A nanobody against a TerB family protein: working notes on its interface

The most distinctive residue of this site is an aspartate on a helix of the target, a TerB family tellurite resistance protein from Haliscomenobacter sp. Its negative charge sits close to a greasy isoleucine and a polar glutamine, so a binder side chain arriving there meets charge and oil together. Two glutamates on a neighbouring helix add to the acidic character. The binder is a nanobody, which reaches the site mainly with its first and third loops. Structures and outcomes alike came from a computer model that predicted each interface and judged the binding from it; nothing here was measured.

Target sequence: MDTTQLYDALGELIYAVAKVDGLVQDTEISKLKEVLENHPWSNEIKWSFDYENRKENTPDEAFAKALQTCKDFGPSAEYAFVIEVLQAVSEASDGTSVQESGLIDRFQQELTGYFQRQ

Starting nanobody sequence: QVQLVESGGGLVQAGGSLRLSCAASGRTLRLFIVGWFRQAPGKERESVAAIIFSTGETHYADSVKGRFTISRDNSKNTVYLQMNSLKPEDTAVYYCAADYFVGGINFGNFAYWGQGTQVTVSS

The predicted pose of the binder on its target:
């Protein structure tokens, strides 16, 4: 698994959370750019997010694919960072919805359970 | 952004008890692991205890097992450290620290830190 695939999956995950309520808002896109400003892979993450958003893939499809890629990649410090990004972006859409928080919780719980069983 | 404020430190006689609180603001601790650390003068900072906020799972340093208990109160966005049977060697500045949690615990690299609260145990 190469590093680019991880960061593509992180962009896809952020898209899934932002899209789960039906519409990706400009405020979410602006927040994403802000929180990624100094990340070495910010352009890849943003590109992946924009690609998914333009294709309008379903949130469930994007989430499942991103989660599986993270599982295949293995443990990474980037997952704590991406959870922080997910929370910030979801709050940019007039506060975090139940659907958004549910996906964030699922990502944390699924990866924690998966890596503990390895 | 999360801000952490410790309280409850003070002077106590050996054998006594103290309860430290770490109140978080800015964000809920729901997605975090929260740890207590301590640093005595001239010594390296060391981990004391940690709690995964979502599950309540706890971890302790061997030196405090059976004497200290970490807990959380979700409704108050607060983590506690109950310190019983205190010894002079427990004297230190105690820090609350937090990080977003996925997978295993990394005691060496927490992102958010409080200012610390002094605990002094007299003989």
């Amino acid at each position: 698994m190469d590093t680019t695939q991880l960061y593509d999956a992180l962009g896809e995950l952020i898209y899934a959370v932002a899209k789960v309520d039906g519409l990706v808002q400009d405020t979410e896109i602006s927040k994403l750019k802000e929180v990624l400003e100094n990340h070495p892979w910010s352009n890849e993450i943003k590109w992946s997010f924009d690609y998914e958003n333009r294709k309008e893939n379903t949130p469930d499809e994007a989430f499942a694919k991103a989660l599986q890629t993270c599982k295949d990649f293995g443990p990474s410090a980037e997952y704590a960072f991406v959870i922080e990004v997910l929370q910030a972006v979801s709050e940019a859409s007039d506060g975090t919805s139940v659907q958004e928080s549910g996906l964030i919780d699922r990502f944390q719980q699924e990866l924690t359970g998966y890596f503990q069983r390895q | 952004q999360v801000q952490l404020v410790e309280s409850g430190g003070g002077l106590v006689q050996a054998g006594g008890s103290l309860r430290l609180s770490c109140a978080a603001s800015g964000r809920t601790l729901r997605l975090f692991i929260v740890g207590w650390f301590r640093q005595a003068p001239g010594k390296e900072r060391e981990s004391v205890a940690a709690i995964i906020f979502s599950t309540g799972e706890t971890h302790y340093a061997d030196s405090v097992k059976g004497r200290f208990t970490i807990s959380r109160d979700n409704s108050k966005n607060t983590v506690y450290l109950q310190m019983n049977s205190l010894k002079p060697e427990d004297t230190a500045v105690y820090y609350c620290a937090a990080d977003y949690f996925v997978g295993g615990i990394n005691f060496g690299n927490f992102a958010y830190w409080g200012q610390g609260t002094q605990v002094t145990v007299s003989s």

Numbering runs straight along each chain, not by an antibody scheme. The aspartate is Asp105 of the target, and the starting binder met it with a salt bridge from Arg30. Beside it, the binder's Leu31 lay against Ile83, Gln87 and Ile104 of the target, and Arg27 paired with Glu91. From the third loop, Tyr100, Phe101, Val102, Gly103 and Tyr112 supplied the other main contacts. This was the first working design.

The first mutant carried three changes: isoleucine in place of Arg30, phenylalanine in place of Leu31 and glutamine in place of Tyr112. Arg30 had paired with target Asp105, Leu31 had packed on Ile83, Gln87 and Ile104 while its backbone hydrogen-bonded Gln108, and Tyr112 had hydrogen-bonded Glu84. As a result of the three together, affinity toward the target was predicted to be largely lost. The model gave no trustworthy placement, so no new contacts could be read. One likely factor is that isoleucine has no charge to offer Asp105. The starting binder stayed the working design.

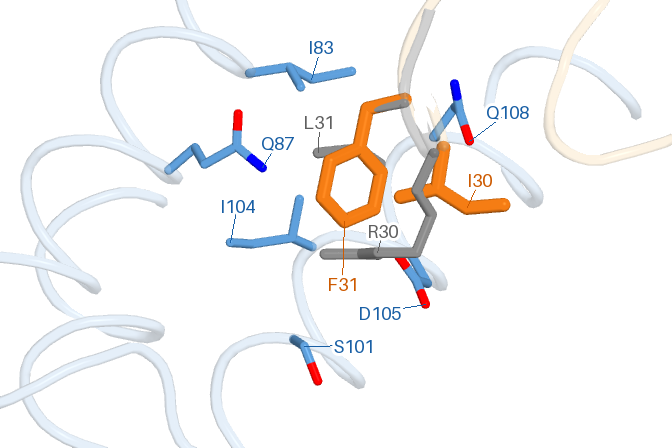
Close-up of isoleucine in place of Arg30 and phenylalanine in place of Leu31, laid onto the earlier pose near target Ile83, Ile104 and Asp105, with old side chains gray, new ones orange and target residues blue. Only one of the repeated predictions is pictured each time, with dashes for its possible hydrogen bonds; the discussion ignores those that don't recur across predictions.

The next mutant combined lysine in place of Arg30, arginine in place of Tyr100 and leucine in place of Phe101. Tyr100 had packed on target Ala80, Ile83 and Glu84 and hydrogen-bonded Gln87; Phe101 had touched Thr112 and hydrogen-bonded Gln108 through its backbone. The triple change seemed to hurt badly in the prediction. Again the binder could not be placed reliably. Arginine may have suited the greasy part of Tyr100's surroundings poorly, though the three effects cannot be separated. The working design was unchanged.

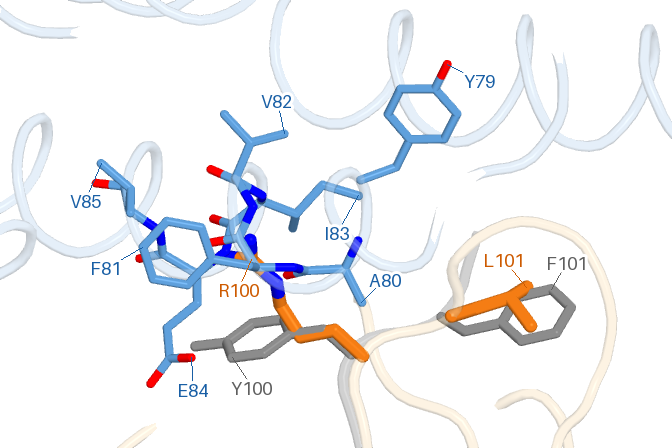
Close-up of arginine in place of Tyr100 and leucine in place of Phe101, laid onto the earlier pose near target Ala80, Ile83 and Glu84.

Another mutant had threonine in place of Arg27, asparagine in place of Leu31 and arginine in place of Tyr100. Arg27 had packed on target Gln87, hydrogen-bonded it and formed a salt bridge with Glu91. Applied to this binder, the set was predicted to be strongly detrimental to binding the target. No dependable interface emerged to compare. Threonine is uncharged and could not have replaced the salt bridge to Glu91, which may have contributed. The working design stood.

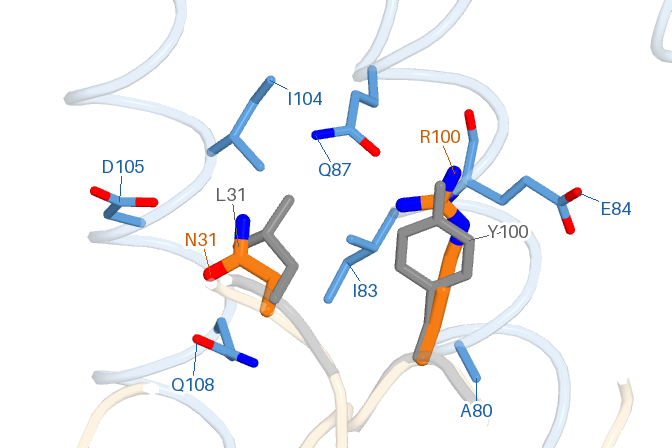
Close-up of asparagine in place of Leu31 and arginine in place of Tyr100, laid onto the earlier pose near target Ile83, Gln87 and Asp105.

Then came glutamine in place of Arg30, lysine in place of Leu31 and lysine in place of Tyr100. The original residues were those that met Asp105, the Ile83–Ile104 surface and the Ala80–Glu84 stretch of the target. So, against the working design, this mutant was predicted to bind far more weakly. Its position on the target was too uncertain for contacts to be assigned. Placing charged lysines where leucine and tyrosine had met greasy side chains was plausibly costly. Nothing was carried forward.

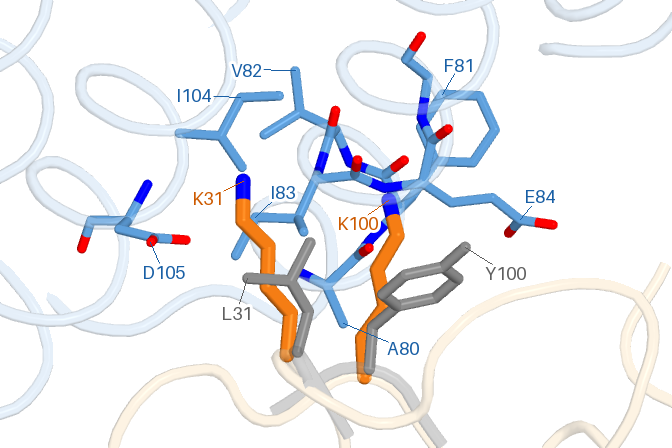
Close-up of lysine in place of Tyr100 and lysine in place of Leu31, laid onto the earlier pose near target Ala80, Ile83, Glu84 and Asp105.

A single change followed: tyrosine in place of Val102. The valine had nestled against target Tyr79, Ile83 and Leu111. For this mutant the predicted affinity showed a large loss. The model did not settle on a believable pose. Tyrosine is much bulkier than valine, so it may simply not have fitted there. Val102 remained in the working design.

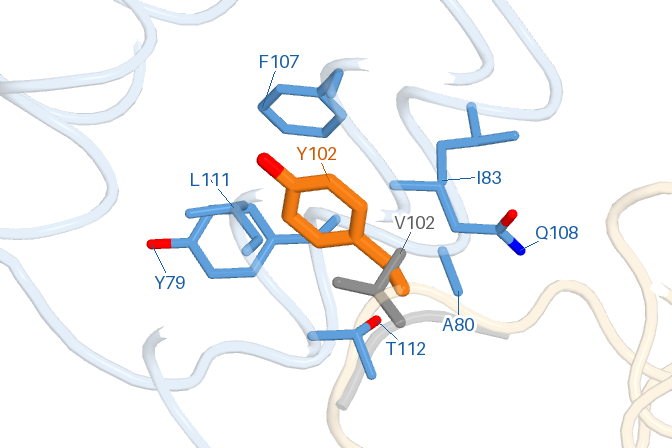
Close-up of tyrosine in place of Val102, laid onto the earlier pose near target Tyr79, Ile83 and Leu111.

The following mutant paired methionine in place of Leu31 with aspartate in place of Ser54, a second-loop residue that had only grazed target Gln108. According to the prediction, it bound the target far worse than the working design. No reliable contacts were available for either new residue. Aspartate added negative charge to a binder facing an acidic surface, a possible reason, but methionine's share is unknown. Both original residues were kept.

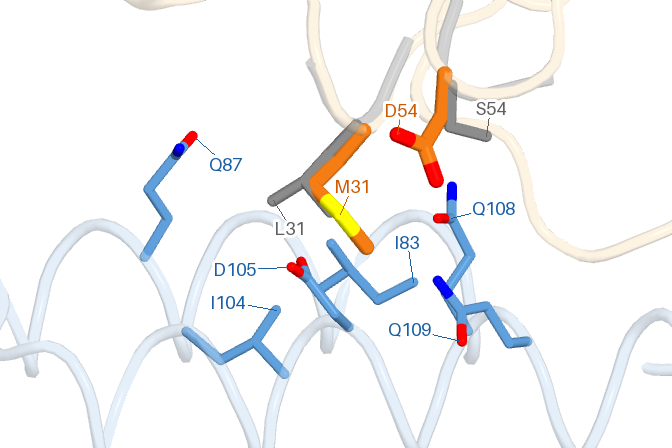
Close-up of methionine in place of Leu31 and aspartate in place of Ser54, laid onto the earlier pose near target Ile83, Asp105, Gln108 and Gln109.

Next, tyrosine in place of Leu31 was tried alone, at the spot packed against target Ile83, Gln87 and Ile104. As a result, affinity toward the target was predicted to be gained. Tyr31 kept those contacts and the backbone hydrogen bond to Gln108, and added packing and a hydrogen bond to Asp105, while Arg27 lost its hydrogen bond to Gln87. Tyrosine probably suited the mixed surroundings because it joins an aromatic ring to a polar hydroxyl. Tyr31 entered the working design.

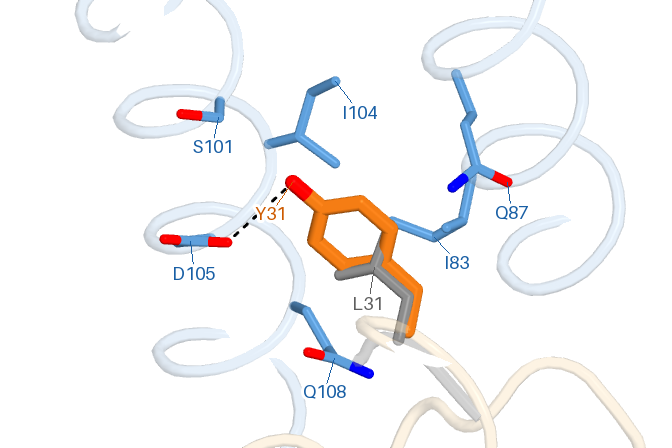
Close-up of tyrosine in place of Leu31 near target Ile83, Gln87, Ile104 and Asp105.

With Tyr31 in place, leucine replaced Phe101, whose ring had packed on target Thr112 and whose backbone had hydrogen-bonded Gln108. The change seemed to hurt, by the model's estimate. Leu101 retained the backbone hydrogen bond but lost the packing on Thr112. Its smaller, non-aromatic side chain probably covered less of the target. Phe101 was kept.

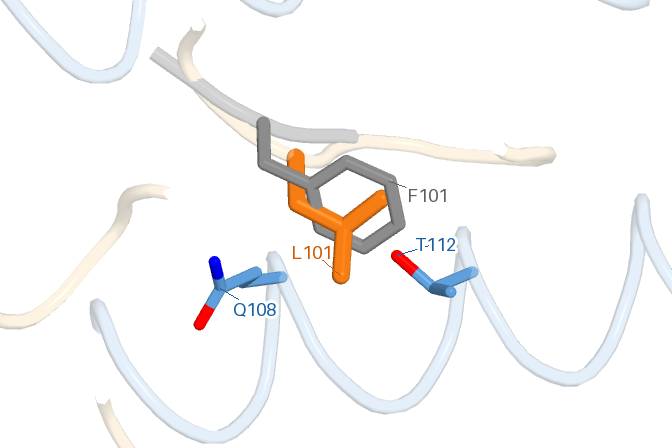
Close-up of leucine in place of Phe101 near target Gln108 and Thr112.

The same leucine was then combined with alanine in place of Gly103 and tyrosine in place of Phe107. Gly103 had made a backbone hydrogen bond to target Thr112; Phe107 had no steady contact. Applied to this binder, the trio was predicted to be detrimental to binding the target. Leu101 now packed on Gln108, and Ala103 touched Phe115 but lost its hydrogen bond. Elsewhere, Arg27 switched its salt bridge from Glu91 to Glu84, Thr28 gained a backbone hydrogen bond to Gln87, Val102 exchanged Leu111 for Ala80, and Tyr31 lost its hydrogen bond to Asp105. That last loss may have mattered, but no single change can be blamed. None was adopted.

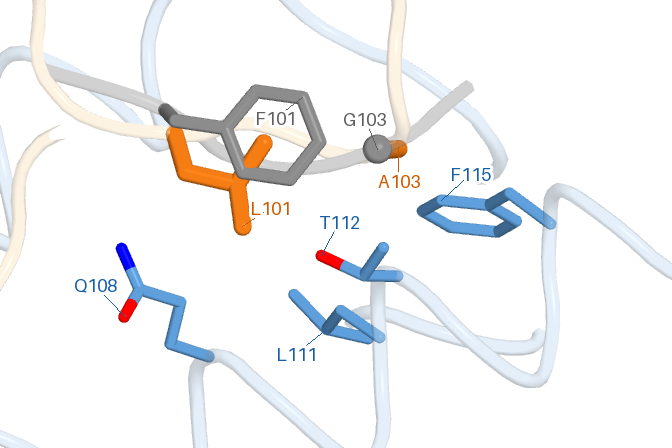
Close-up of leucine in place of Phe101 and alanine in place of Gly103 near target Gln108, Thr112 and Phe115.

Leucine in place of Phe101 appeared once more, with leucine in place of Ile105, a residue without steady target contact. So, against the working design, the double mutant was predicted to bind more weakly. Leu101 again kept only its backbone hydrogen bond to Gln108, and Leu105 found no steady partner. The lost aromatic packing at 101 is the likelier cause, since that change alone had also fared worse. The working design did not move.

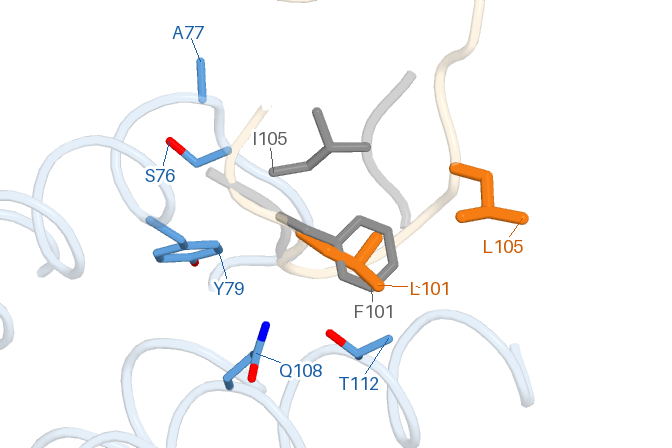
Close-up of leucine in place of Phe101 and leucine in place of Ile105 near target Ser76, Tyr79, Gln108 and Thr112.

Three third-loop changes came together next: glutamate in place of Asp99, leucine in place of Ile105 and arginine in place of Ala111. None of the old residues had steadily touched the target. For this mutant the model predicted an affinity gain. Leu105 now packed on Pro75 and Ser76, Arg111 formed a salt bridge with Glu84, and Glu99 stayed out of contact. Opposite charges at Arg111 and Glu84 offer a sensible partial explanation, though the changes were not separated. All three joined the working design.

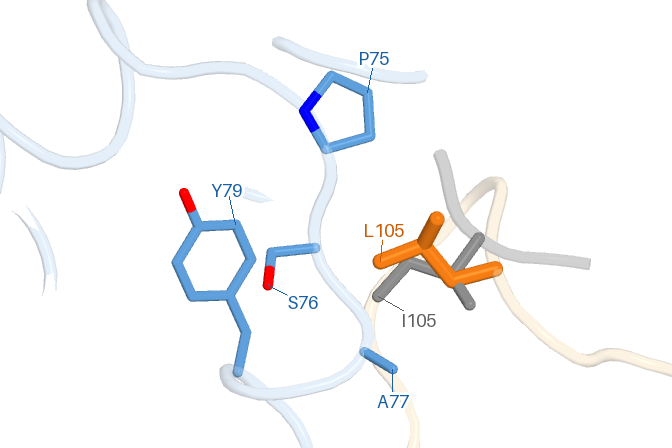
Close-up of leucine in place of Ile105 near target Pro75, Ser76 and Tyr79.

Tyrosine was then put in place of Arg111, which held the salt bridge to target Glu84. According to the prediction, this mutant bound the target worse than the working design. Tyr111 made no steady contact. Tyrosine carries no positive charge to pair with Glu84, the probable reason. Arg111 stayed.

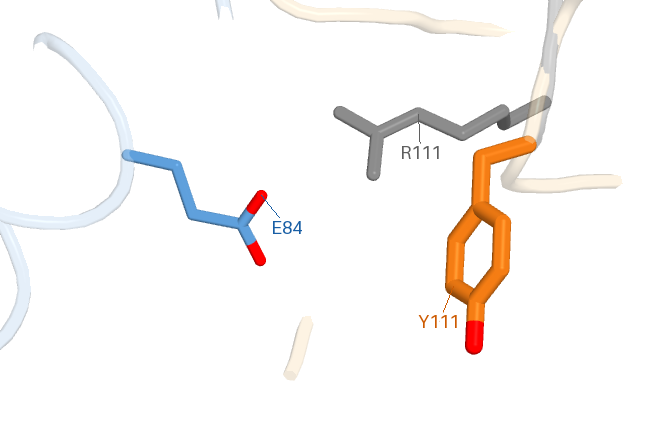
Close-up of tyrosine in place of Arg111 near target Glu84.

A further mutant had asparagine in place of Phe32 and tyrosine in place of Phe107. Phe32 had only brushed target Gln87, and Phe107 had no steady partner. As a result of the pair, affinity toward the target was predicted to be gained. Neither new residue held a steady contact; the only addition was packing of Arg27 on Glu91. The contacts do not really explain the gain. Both changes were carried forward.

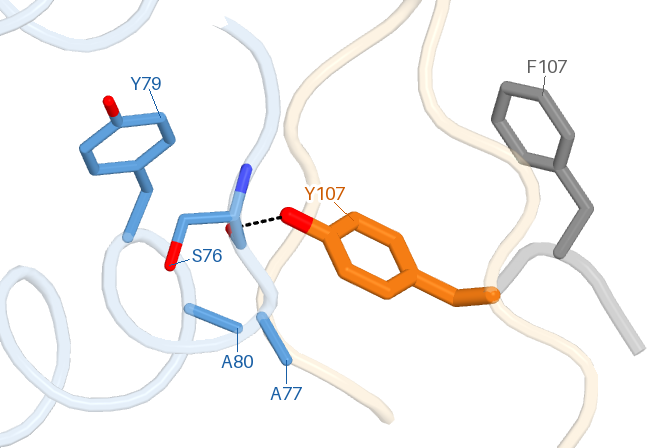
Close-up of tyrosine in place of Phe107 near target Ser76, Ala77, Tyr79 and Ala80.

Arginine in place of Gly104 and lysine in place of Tyr112 were tested together. Gly104 had skimmed target Gln116, while Tyr112 had packed on Glu84 and hydrogen-bonded it. The pair seemed to hurt in the prediction. Neither Arg104 nor Lys112 made a steady contact, so lysine's positive charge did not make up for the lost tyrosine. Losing the aromatic, hydrogen-bonding side chain at 112 may explain part of this. Both originals were retained.

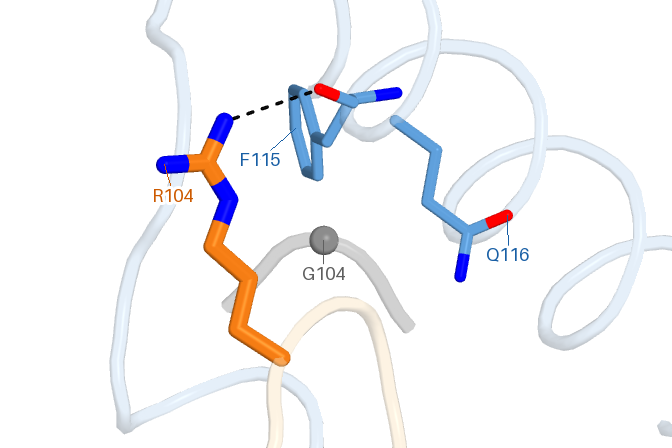
Close-up of arginine in place of Gly104 near target Phe115 and Gln116.

Proline in place of Gly103 was joined by tryptophan in place of Tyr107. Gly103 had its backbone hydrogen bond to target Thr112; Tyr107 had no steady contact. Applied to this binder, the pair was predicted to be severely detrimental to binding the target. Pro103 packed on Thr112 without the hydrogen bond, Trp107 touched nothing steadily, and Val102 lost Leu111. Proline's rigid ring may have disturbed the loop, but tryptophan's part is unresolved. The working design was unchanged.

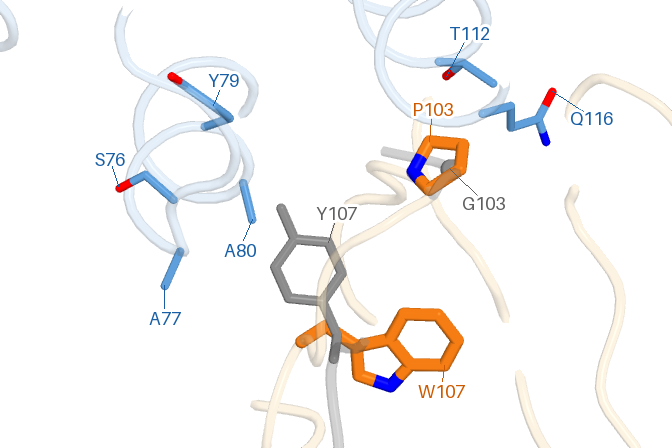
Close-up of proline in place of Gly103 and tryptophan in place of Tyr107 near target Tyr79, Ala80, Thr112 and Gln116.

Asparagine in place of Gly103 was examined alone, at the same backbone hydrogen bond to target Thr112. So, against the working design, the two were predicted to bind about the same. The pose shifted: Asn103 packed on Pro75 instead, Tyr31 gained packing on Ser101 but lost its hydrogen bonds to the Ser101 backbone and to Asp105, along with its packing on Asp105, and Ser54 and Thr55 both reached Gln109. These gains and losses may have roughly cancelled. Gly103 was kept.

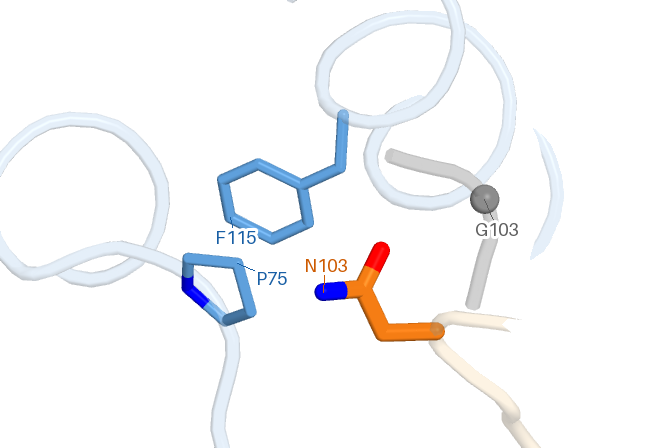
Close-up of asparagine in place of Gly103, with the old binder laid onto the new pose, near target Pro75 and Phe115.

The overall best was therefore the design with Tyr31, Asn32, Glu99, Leu105, Tyr107 and Arg111, predicted to bind far better than the starting nanobody.

Final nanobody sequence: QVQLVESGGGLVQAGGSLRLSCAASGRTLRYNIVGWFRQAPGKERESVAAIIFSTGETHYADSVKGRFTISRDNSKNTVYLQMNSLKPEDTAVYYCAAEYFVGGLNYGNFRYWGQGTQVTVSS

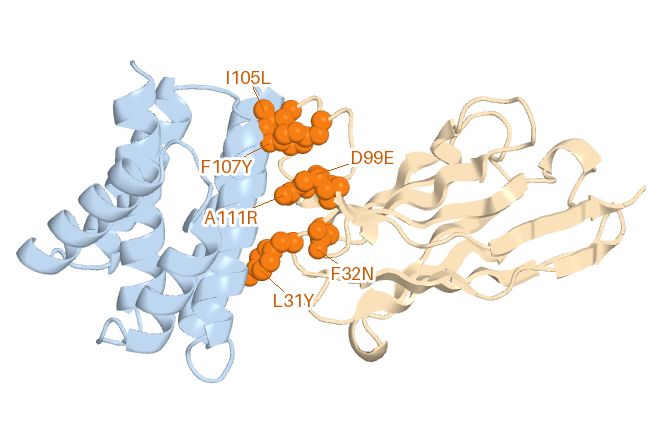
The whole final complex, with the target pale blue, the binder pale orange and the side chains that differ from the start shown as orange spheres.

For this target, the predictions favored a binder that answers acidic residues with positive charge and greasy ones with well-fitted side chains. Tyrosine at 31 was the clearest lesson: it packed near Ile83 and Ile104 and could hydrogen-bond Asp105. Arginine at 111, opposite Glu84, was favored over tyrosine. Arginines at 27 and 30 paired with Glu91 and Asp105 and look worth keeping, although their replacements were only tried in groups. In the third loop, the predictions favored phenylalanine over leucine at 101 and compact valine over tyrosine at 102. Tyrosines at 100 and 112 made good use of ring and hydroxyl, but evidence against their replacements came only from combinations. Leucine at 105 could reach Pro75, yet its own effect was never isolated. At 103, glycine and asparagine were predicted to serve equally; proline and alanine appeared only in losing groups, so they call for caution. The things to avoid are bulk at 102 and, more tentatively, charged side chains at 100 or added negative charge at 54.